Scientist: The target is ribosome-binding factor A from Candidatus Vogelbacteria: MPDLHHHRLERSLTELVAKFINQEASTQSLVTVTRLKLSEDQYHADIYISVLPEAEERAALAFVKNHLSELRDYVKKQANFRSLPHFTVDLDYEEKARQMGS

The starting design is an 81-residue minibinder: SKEDKAEEEMEEVIKHFKRNLDRYFGGEPFSVKVKETKKTPDSVEYLLIFSSKNSSVYYVVQFEYNYKKGKPTFKLTLYRR

Predicted starting complex, target first:
Amino acid sequence: MPDLHHHRLERSLTELVAKFINQEASTQSLVTVTRLKLSEDQYHADIYISVLPEAEERAALAFVKNHLSELRDYVKKQANFRSLPHFTVDLDYEEKARQMGS
Amino acid sequence: SKEDKAEEEMEEVIKHFKRNLDRYFGGEPFSVKVKETKKTPDSVEYLLIFSSKNSSVYYVVQFEYNYKKGKPTFKLTLYRR
């Protein structure tokens, strides 16, 4: 692994993002951060979520999208990052494809 | 029955954890304990306690199913031990 710091940062961001979502999200859905992809230059982080039930996917995705600046503030308070990535979020379509295989 | 529907929706939470095991317990197997905590003519509440032997954390999902609405609600909390 040529960049252990990149992977540690990715895991730390994943944990903070998951904690924020669990504290703030609607009780109408259960939202899991399945992975976070931090860009090589570390300026962008793509968040992927899985949502239960499926009917609440759009609402949960909209919630997270609408709270990305609050998420950034939360992460800033919780960690000593040199610079924070800009967050995006989308459903984890790879995870949805795996569900069809079961 | 309305109770069967609530159990079906509760099982979907357990399946959700199984699908996302890497996120919750780093790929390690987990146990679930189900505790009915409230029952009224209109609703039932369960606590689902997810834990693994090799983890210092466990997760509790407060699951409530409203029979009139036909919808569950969820509150996930992480605990460290």

Where do they meet?

Colleague: The binder's first helix lies across the target's strands, around Leu30, Thr32 and Leu52. Its fourth strand meets the target loop at Thr27 and helical Asn22. All structures and outcomes here are computed predictions, unconfirmed by experiment.

Scientist: The first round changes the binder with Gly26→Gln, Phe74→Tyr and Leu76→Ala. What happens?

Colleague: Predicted binding is stronger, making this the baseline. Tyr74 keeps the backbone hydrogen bond to target Thr27 and packing along Gln28 to Leu30. Ala76 trades packing for a backbone hydrogen bond to target Asn22, while loop residue Gln26 has no steady contact. Binder Leu78 and Arg80 now reach target Glu15, so the smaller alanine may let the strand settle closer.

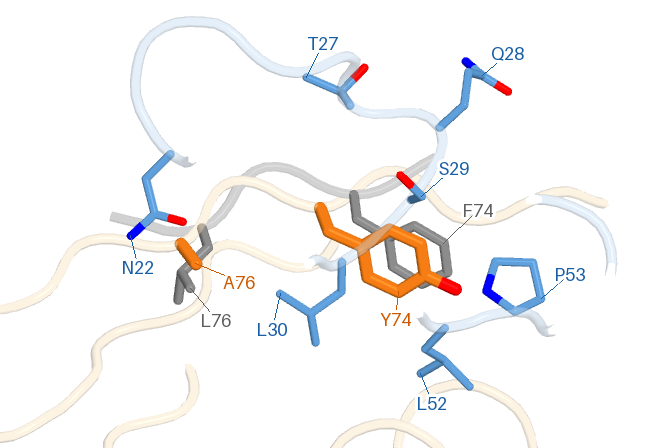
Phe74→Tyr and Leu76→Ala near target Asn22 and Thr27 to Leu30, with old side chains gray, new ones orange and target residues blue. Dashes in these pictures mark polar contacts in a single prediction; the description keeps to bonds found in a majority of the models.

Scientist: And Glu12→Lys with Arg23→Asn, in the helix?

Colleague: The pair is predicted to stabilize the complex, and both carry forward. Lys12 rests on target Leu52, as glutamate did. Arg23 had a salt bridge to target Glu94 but sat near positive Arg35. Neutral Asn23 loses the bridge but plausibly relieves that repulsion.

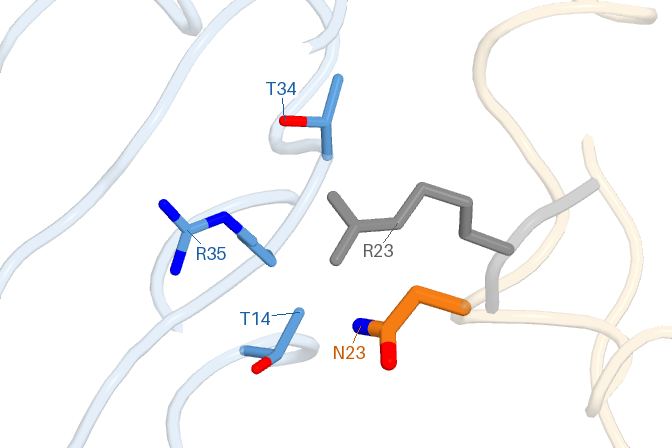
Arg23→Asn beside target Thr14, Thr34 and Arg35, with the old binder laid onto the new pose.

Scientist: What about Leu21→Asn, Tyr24→Met and Val57→Ile?

Colleague: That is inferior by the score, so the baseline stays. Tyr24 packed against target Thr14, Ala18 and Val33 and hydrogen-bonded to the Val33 backbone; methionine only meets Thr32. Asn21 loses a faint touch on target Thr32, and Ile57 still grazes target Glu15. The blame can't be assigned to one change.

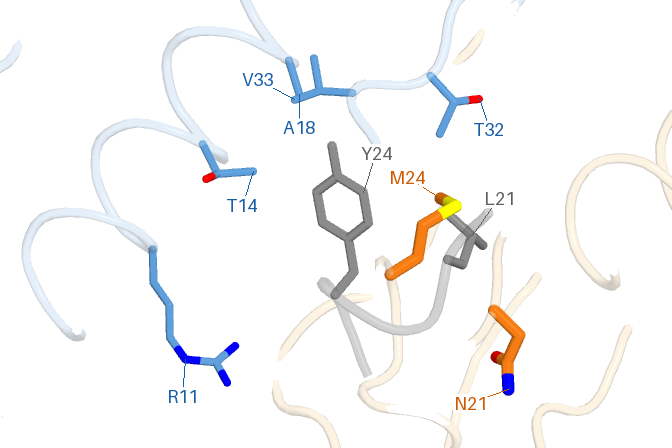
Tyr24→Met and Leu21→Asn near target Thr14, Ala18, Thr32 and Val33.

Scientist: Suppose Leu21→Asn comes with Glu28→Gln and Tyr79→Phe.

Colleague: Predicted binding is far weaker. None of these positions had much target contact, so the cause is unclear. Elsewhere, binder His16 loses packing on target Thr32 and Val51, and binder Phe17 leaves target Leu30.

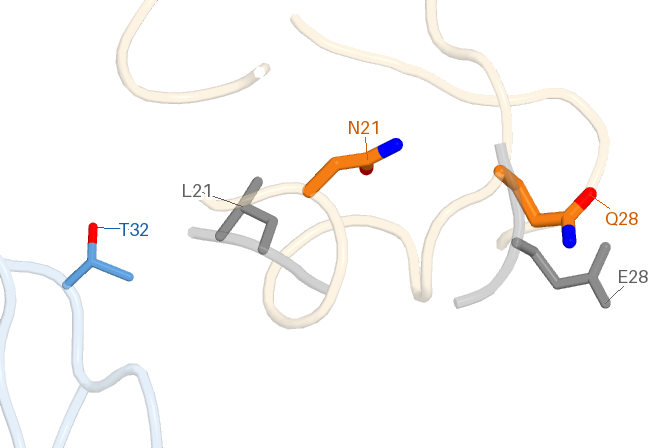
Leu21→Asn and Glu28→Gln, shown with target Thr32.

Scientist: How do His16→Phe, Arg19→Ala and Asn20→Thr fare?

Colleague: They are predicted to destabilize the complex. Phe16 covers the same strand surface as histidine but cannot hydrogen-bond to target Thr32. Ala19 gives up target Gln99 and Ser102, and Thr20 loses the bond to target Ser50. Shedding these polar contacts together may be the cost.

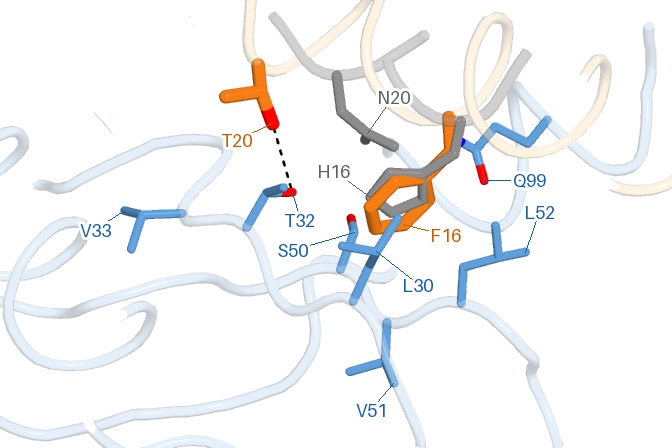
His16→Phe and Asn20→Thr against target Leu30, Thr32, Ser50 and Leu52.

Scientist: On the fourth strand, what of Tyr74→Val and Arg80→Asn?

Colleague: Expect a much weaker binder. Val74 keeps the backbone bond to target Thr27, but of the ring's packing partners only Leu30 remains. Asn80 exchanges the salt bridge with target Glu15 for a hydrogen bond to Lys19. Either loss could matter.

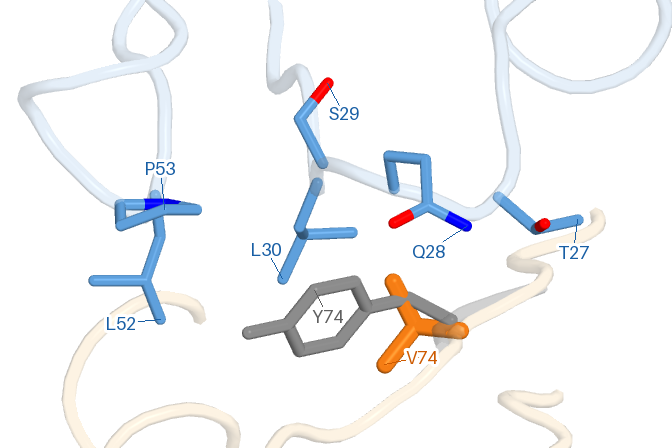
Tyr74→Val beside target Thr27, Gln28, Ser29, Leu30 and Leu52.

Scientist: And Phe17→Glu, Arg19→Lys and Lys71→His?

Colleague: The design is far inferior by the score, and no reliable pose emerges. Phe17 lay against target Leu30, a greasy neighbour that probably suits a carboxylate poorly. Arg19 reached target Gln99 and Ser102, while Lys71 only brushed Gln28.

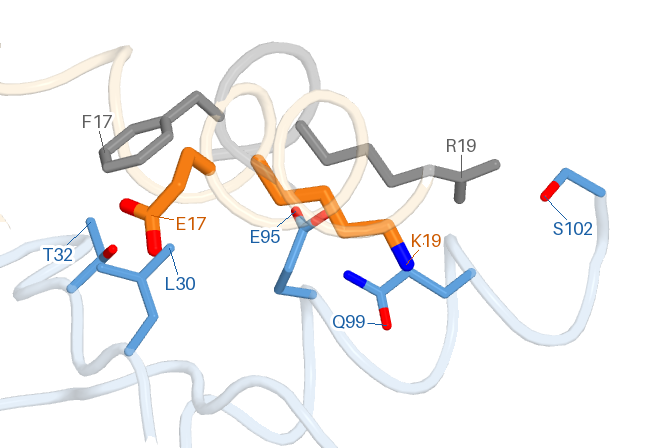
Arg19→Lys and Phe17→Glu laid onto the earlier pose, near target Leu30, Gln99 and Ser102.

Scientist: What do Val57→Glu and Tyr74→Arg do?

Colleague: Predicted binding is much weaker, with the binder's placement uncertain. Glu57 would bring negative charge near target Glu15, and Arg74 replaces a ring that lay on target Leu30 and Leu52. Both charges seem poorly matched to their surroundings.

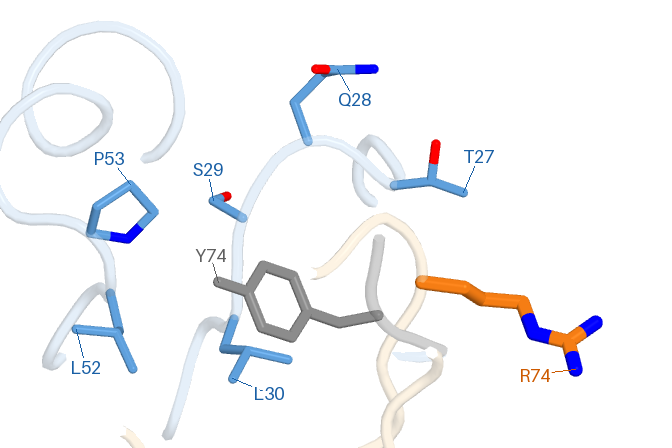
Tyr74→Arg with target Thr27 to Leu30, Leu52 and Pro53.

Scientist: How about Asn20→Thr with Gln26→Tyr?

Colleague: The score is about level, and neither is kept. Thr20 still packs against target Thr32 and Thr34 but drops the Ser50 bond. Tyr26 gains packing and a hydrogen bond with target Arg11, so gains and losses may cancel.

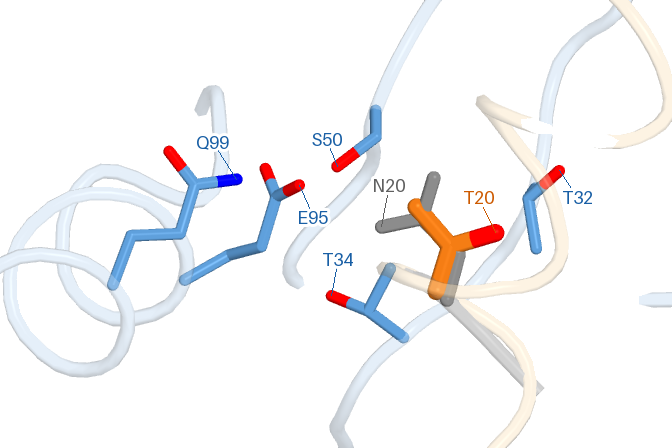
Asn20→Thr near target Thr32, Thr34 and Ser50.

Scientist: This round has Tyr24→Met, Phe30→Ile and Tyr67→Phe.

Colleague: It is superior by the score and becomes the baseline. Met24 only grazes target Thr14, Glu15 and Ala18, and the two loop changes make no steady contact. Elsewhere, binder Asn23 bonds to the target Thr34 backbone, Arg19's backbone bonds to target Gln99, and Leu21 meets target Thr32. The helix may sit better, though Met24 also appeared in a losing round and can't take the credit.

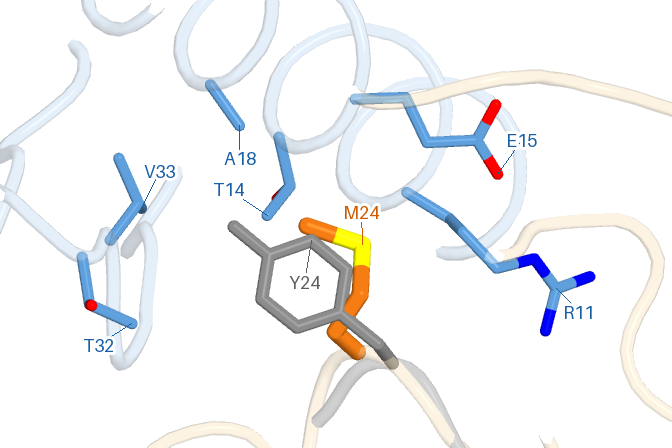
Tyr24→Met near target Thr14, Glu15, Ala18 and Val33.

Scientist: Then Met24→Phe and Lys75→Arg?

Colleague: Predicted binding weakens. Phe24 gains packing on target Glu15, but Arg75 merely brushes target Thr27, whereas lysine hydrogen-bonded to the backbone of target Asn22 and Gln23. Lysine's compact amino group may fit those carbonyls better.

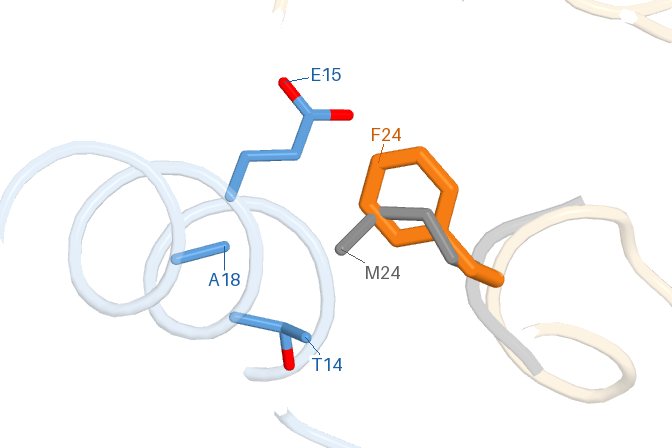
Met24→Phe beside target Thr14, Glu15 and Ala18.

Scientist: What follows from Tyr59→Ser, Leu78→Glu and Arg80→Asn?

Colleague: They are predicted to destabilize the complex greatly. All three lose hold of the target helix: Tyr59's hydrogen bond to Asn22, Leu78's packing on Glu15 and Lys19, and Arg80's salt bridge to Glu15. Glu78 may also be repelled by that target glutamate.

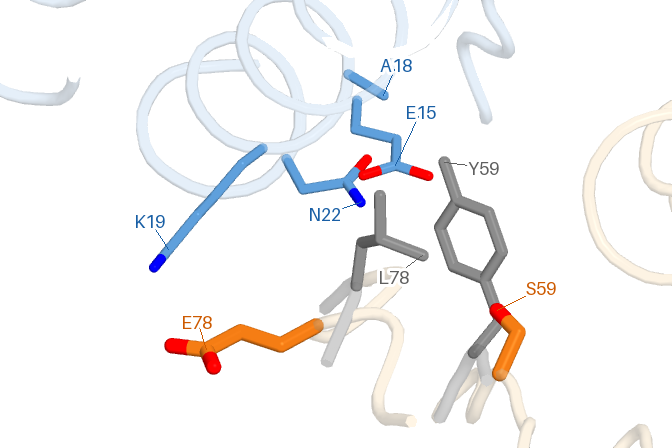
Leu78→Glu and Tyr59→Ser facing target Glu15, Lys19 and Asn22.

Scientist: And Arg19→Val with Ala76→Met?

Colleague: This is expected to be a far weaker binder. Val19 still touches target Gln99 but loses the backbone bond, and β-branched valine suits helices poorly. Met76 adds contact with target Leu30, yet binder Tyr59 loses target Asn22, perhaps because the extra bulk shifts the sheet.

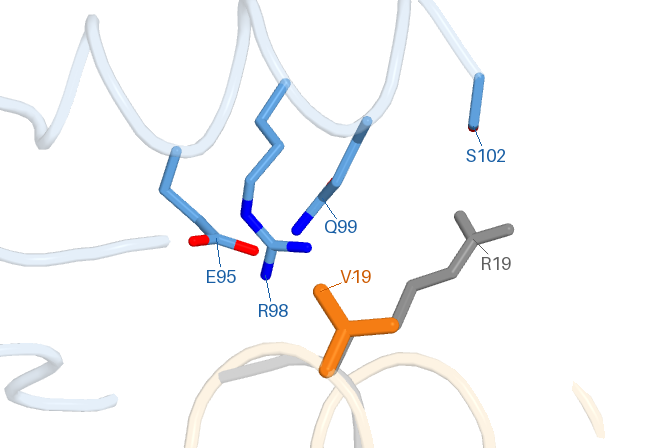
Arg19→Val near target Glu95, Arg98, Gln99 and Ser102.

Scientist: What about Lys12→Gln, Asn23→Pro and Tyr74→Phe?

Colleague: By the score, that is far inferior. Phe74 keeps tyrosine's contacts, and Gln12 loosens on target Leu52. Pro23 loses the hydrogen bond to the target Thr34 backbone and could distort the helix, making it the likeliest culprit.

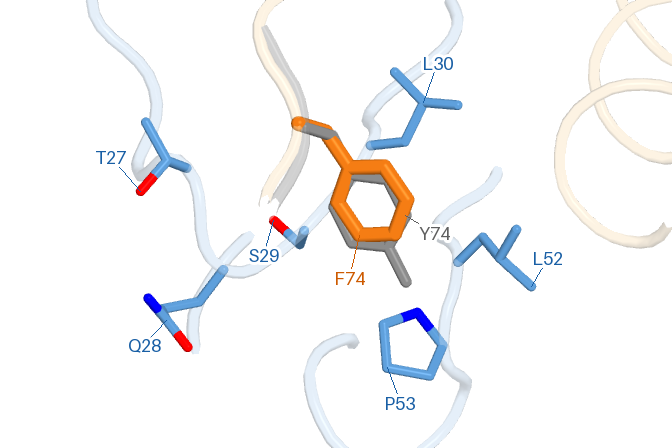
Tyr74→Phe against target Thr27, Gln28, Ser29 and Leu30.

Scientist: How do Met10→Glu, Tyr59→Phe and Ala76→Gln compare?

Colleague: Predicted binding falls sharply. Position 10 has no steady target contact, and Phe59 lacks the hydroxyl that bonded to target Asn22. Gln76 adds bonds to target Asn22 and the Val31 backbone, but binder Lys75 loses its bonds to the target backbone. Bulk at 76 may displace its neighbour.

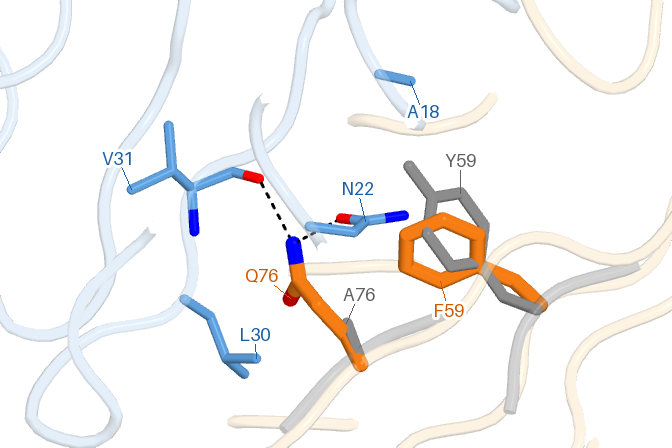
Ala76→Gln and Tyr59→Phe around target Asn22, Leu30 and Val31.

Scientist: And His16→Trp, Lys75→Arg and Ala76→His?

Colleague: The predicted complex is much less stable. Trp16 keeps the packing without the bond to target Thr32, and Arg75 trades its bonds to the target backbone for contact with Thr27. His76 reaches target Asn22 and Leu30, but again a larger residue there accompanies a loss.

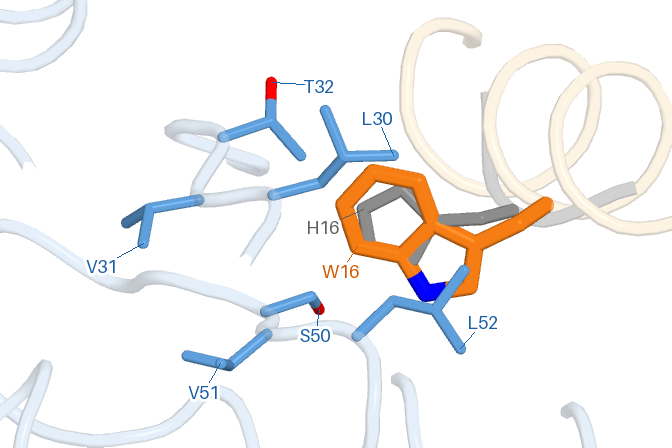
His16→Trp over target Leu30, Thr32, Ser50, Val51 and Leu52.

Scientist: What happens with Lys12→Trp and His16→Thr?

Colleague: Predicted binding is essentially unchanged, so the baseline holds. Trp12 leaves target Leu52, while Thr16 touches only that residue and loses the Thr32 bond. The contacts don't explain this tolerance, but histidine appears dispensable in this pairing.

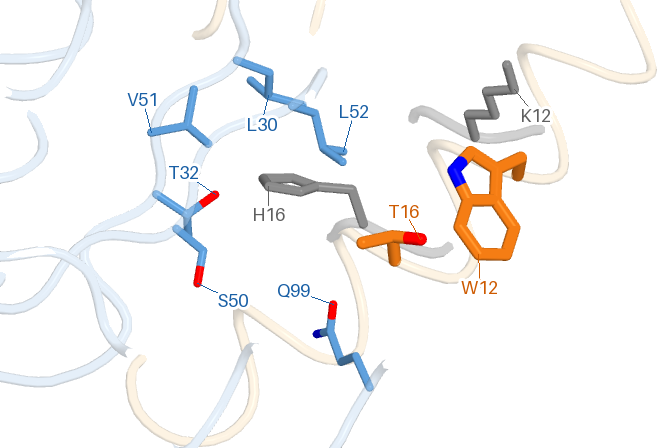
His16→Thr and Lys12→Trp near target Leu30, Thr32 and Leu52.

Scientist: And Phe17→Met with Leu21→Asn?

Colleague: The result is expected to be a stronger binder, and it becomes the baseline. Met17 keeps nonpolar contact with target Leu30, while Asn21 only skims target Thr32 and Val33. Flexible methionine may fit better, but the contacts show no clear gain, and some go, including binder Tyr59's bond to target Asn22. Asn21 also featured in losing rounds, so its role is unresolved.

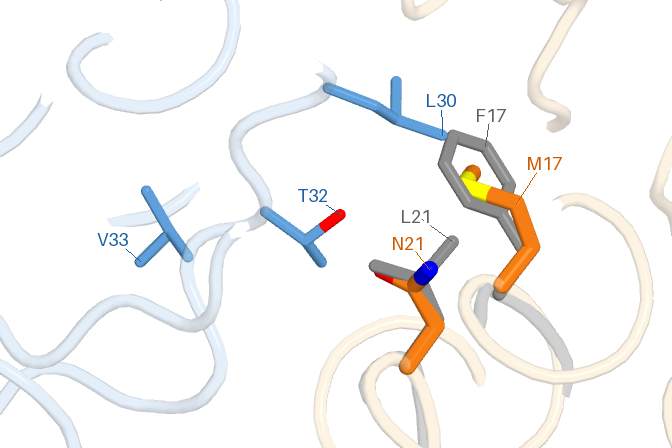
Phe17→Met and Leu21→Asn beside target Leu30, Thr32 and Val33.

Scientist: What about Ser1→Gly, Ser56→Glu and Val57→Ile?

Colleague: The score hardly moves, and none is kept. Position 1 has no steady contact, Glu56 loses a faint touch on target Arg11, and Ile57 grazes target Arg11 and Glu15 as valine did. These positions seem peripheral.

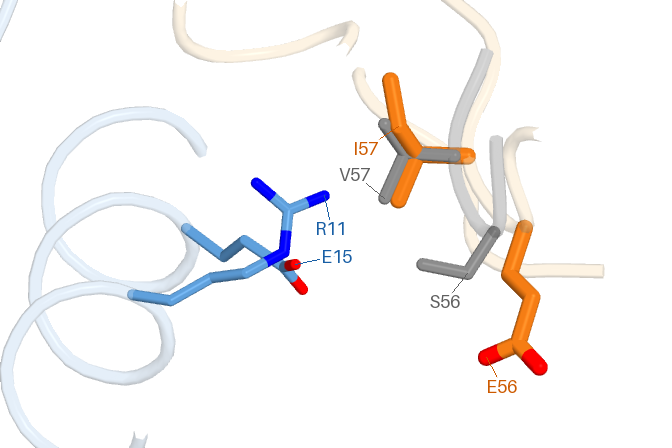
Val57→Ile and Ser56→Glu near target Arg11 and Glu15.

Scientist: Which design is best overall?

Colleague: The baseline formed by Phe17→Met and Leu21→Asn, far superior to the start by the score and with a confidently predicted interface: SKEDKAEEEMEKVIKHMKRNNDNMFQGEPISVKVKETKKTPDSVEYLLIFSSKNSSVYYVVQFEYNFKKGKPTYKATLYRR

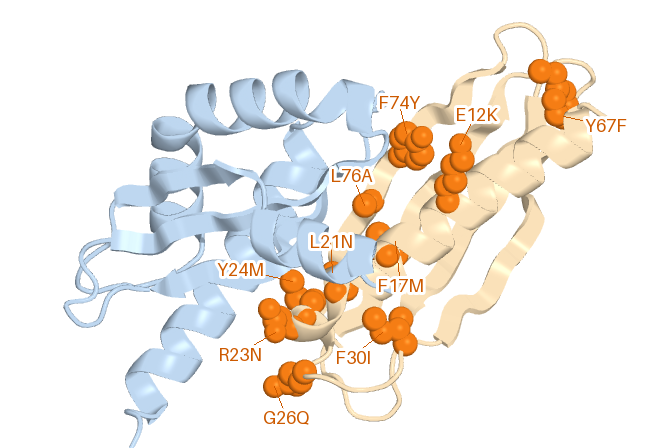
The final complex, with the target pale blue, the binder pale orange and side chains differing from the start as orange spheres.

Scientist: So what does this target want from a binder?

Colleague: Changes came in groups, so each preference is an inference. On the binder's helix, the predictions favor a nonpolar residue at 17 against target Leu30, Arg19 against target Gln99, and asparagines at 20 and 23 bonding to target Ser50 and the Thr34 backbone. His16 covers the target's strands and bonds to Thr32, though threonine is tolerated alongside Trp12.

On the fourth strand, they favor an aromatic ring at 74 along the target's Thr27 loop, Lys75 for the target backbone at Asn22 and Gln23, a small residue at 76, and Leu78 and Arg80 facing target Glu15. They disfavor charge at 17 or 74, acids near target Glu15, arginine or proline at 23, and bulk at 76, even when it adds contacts.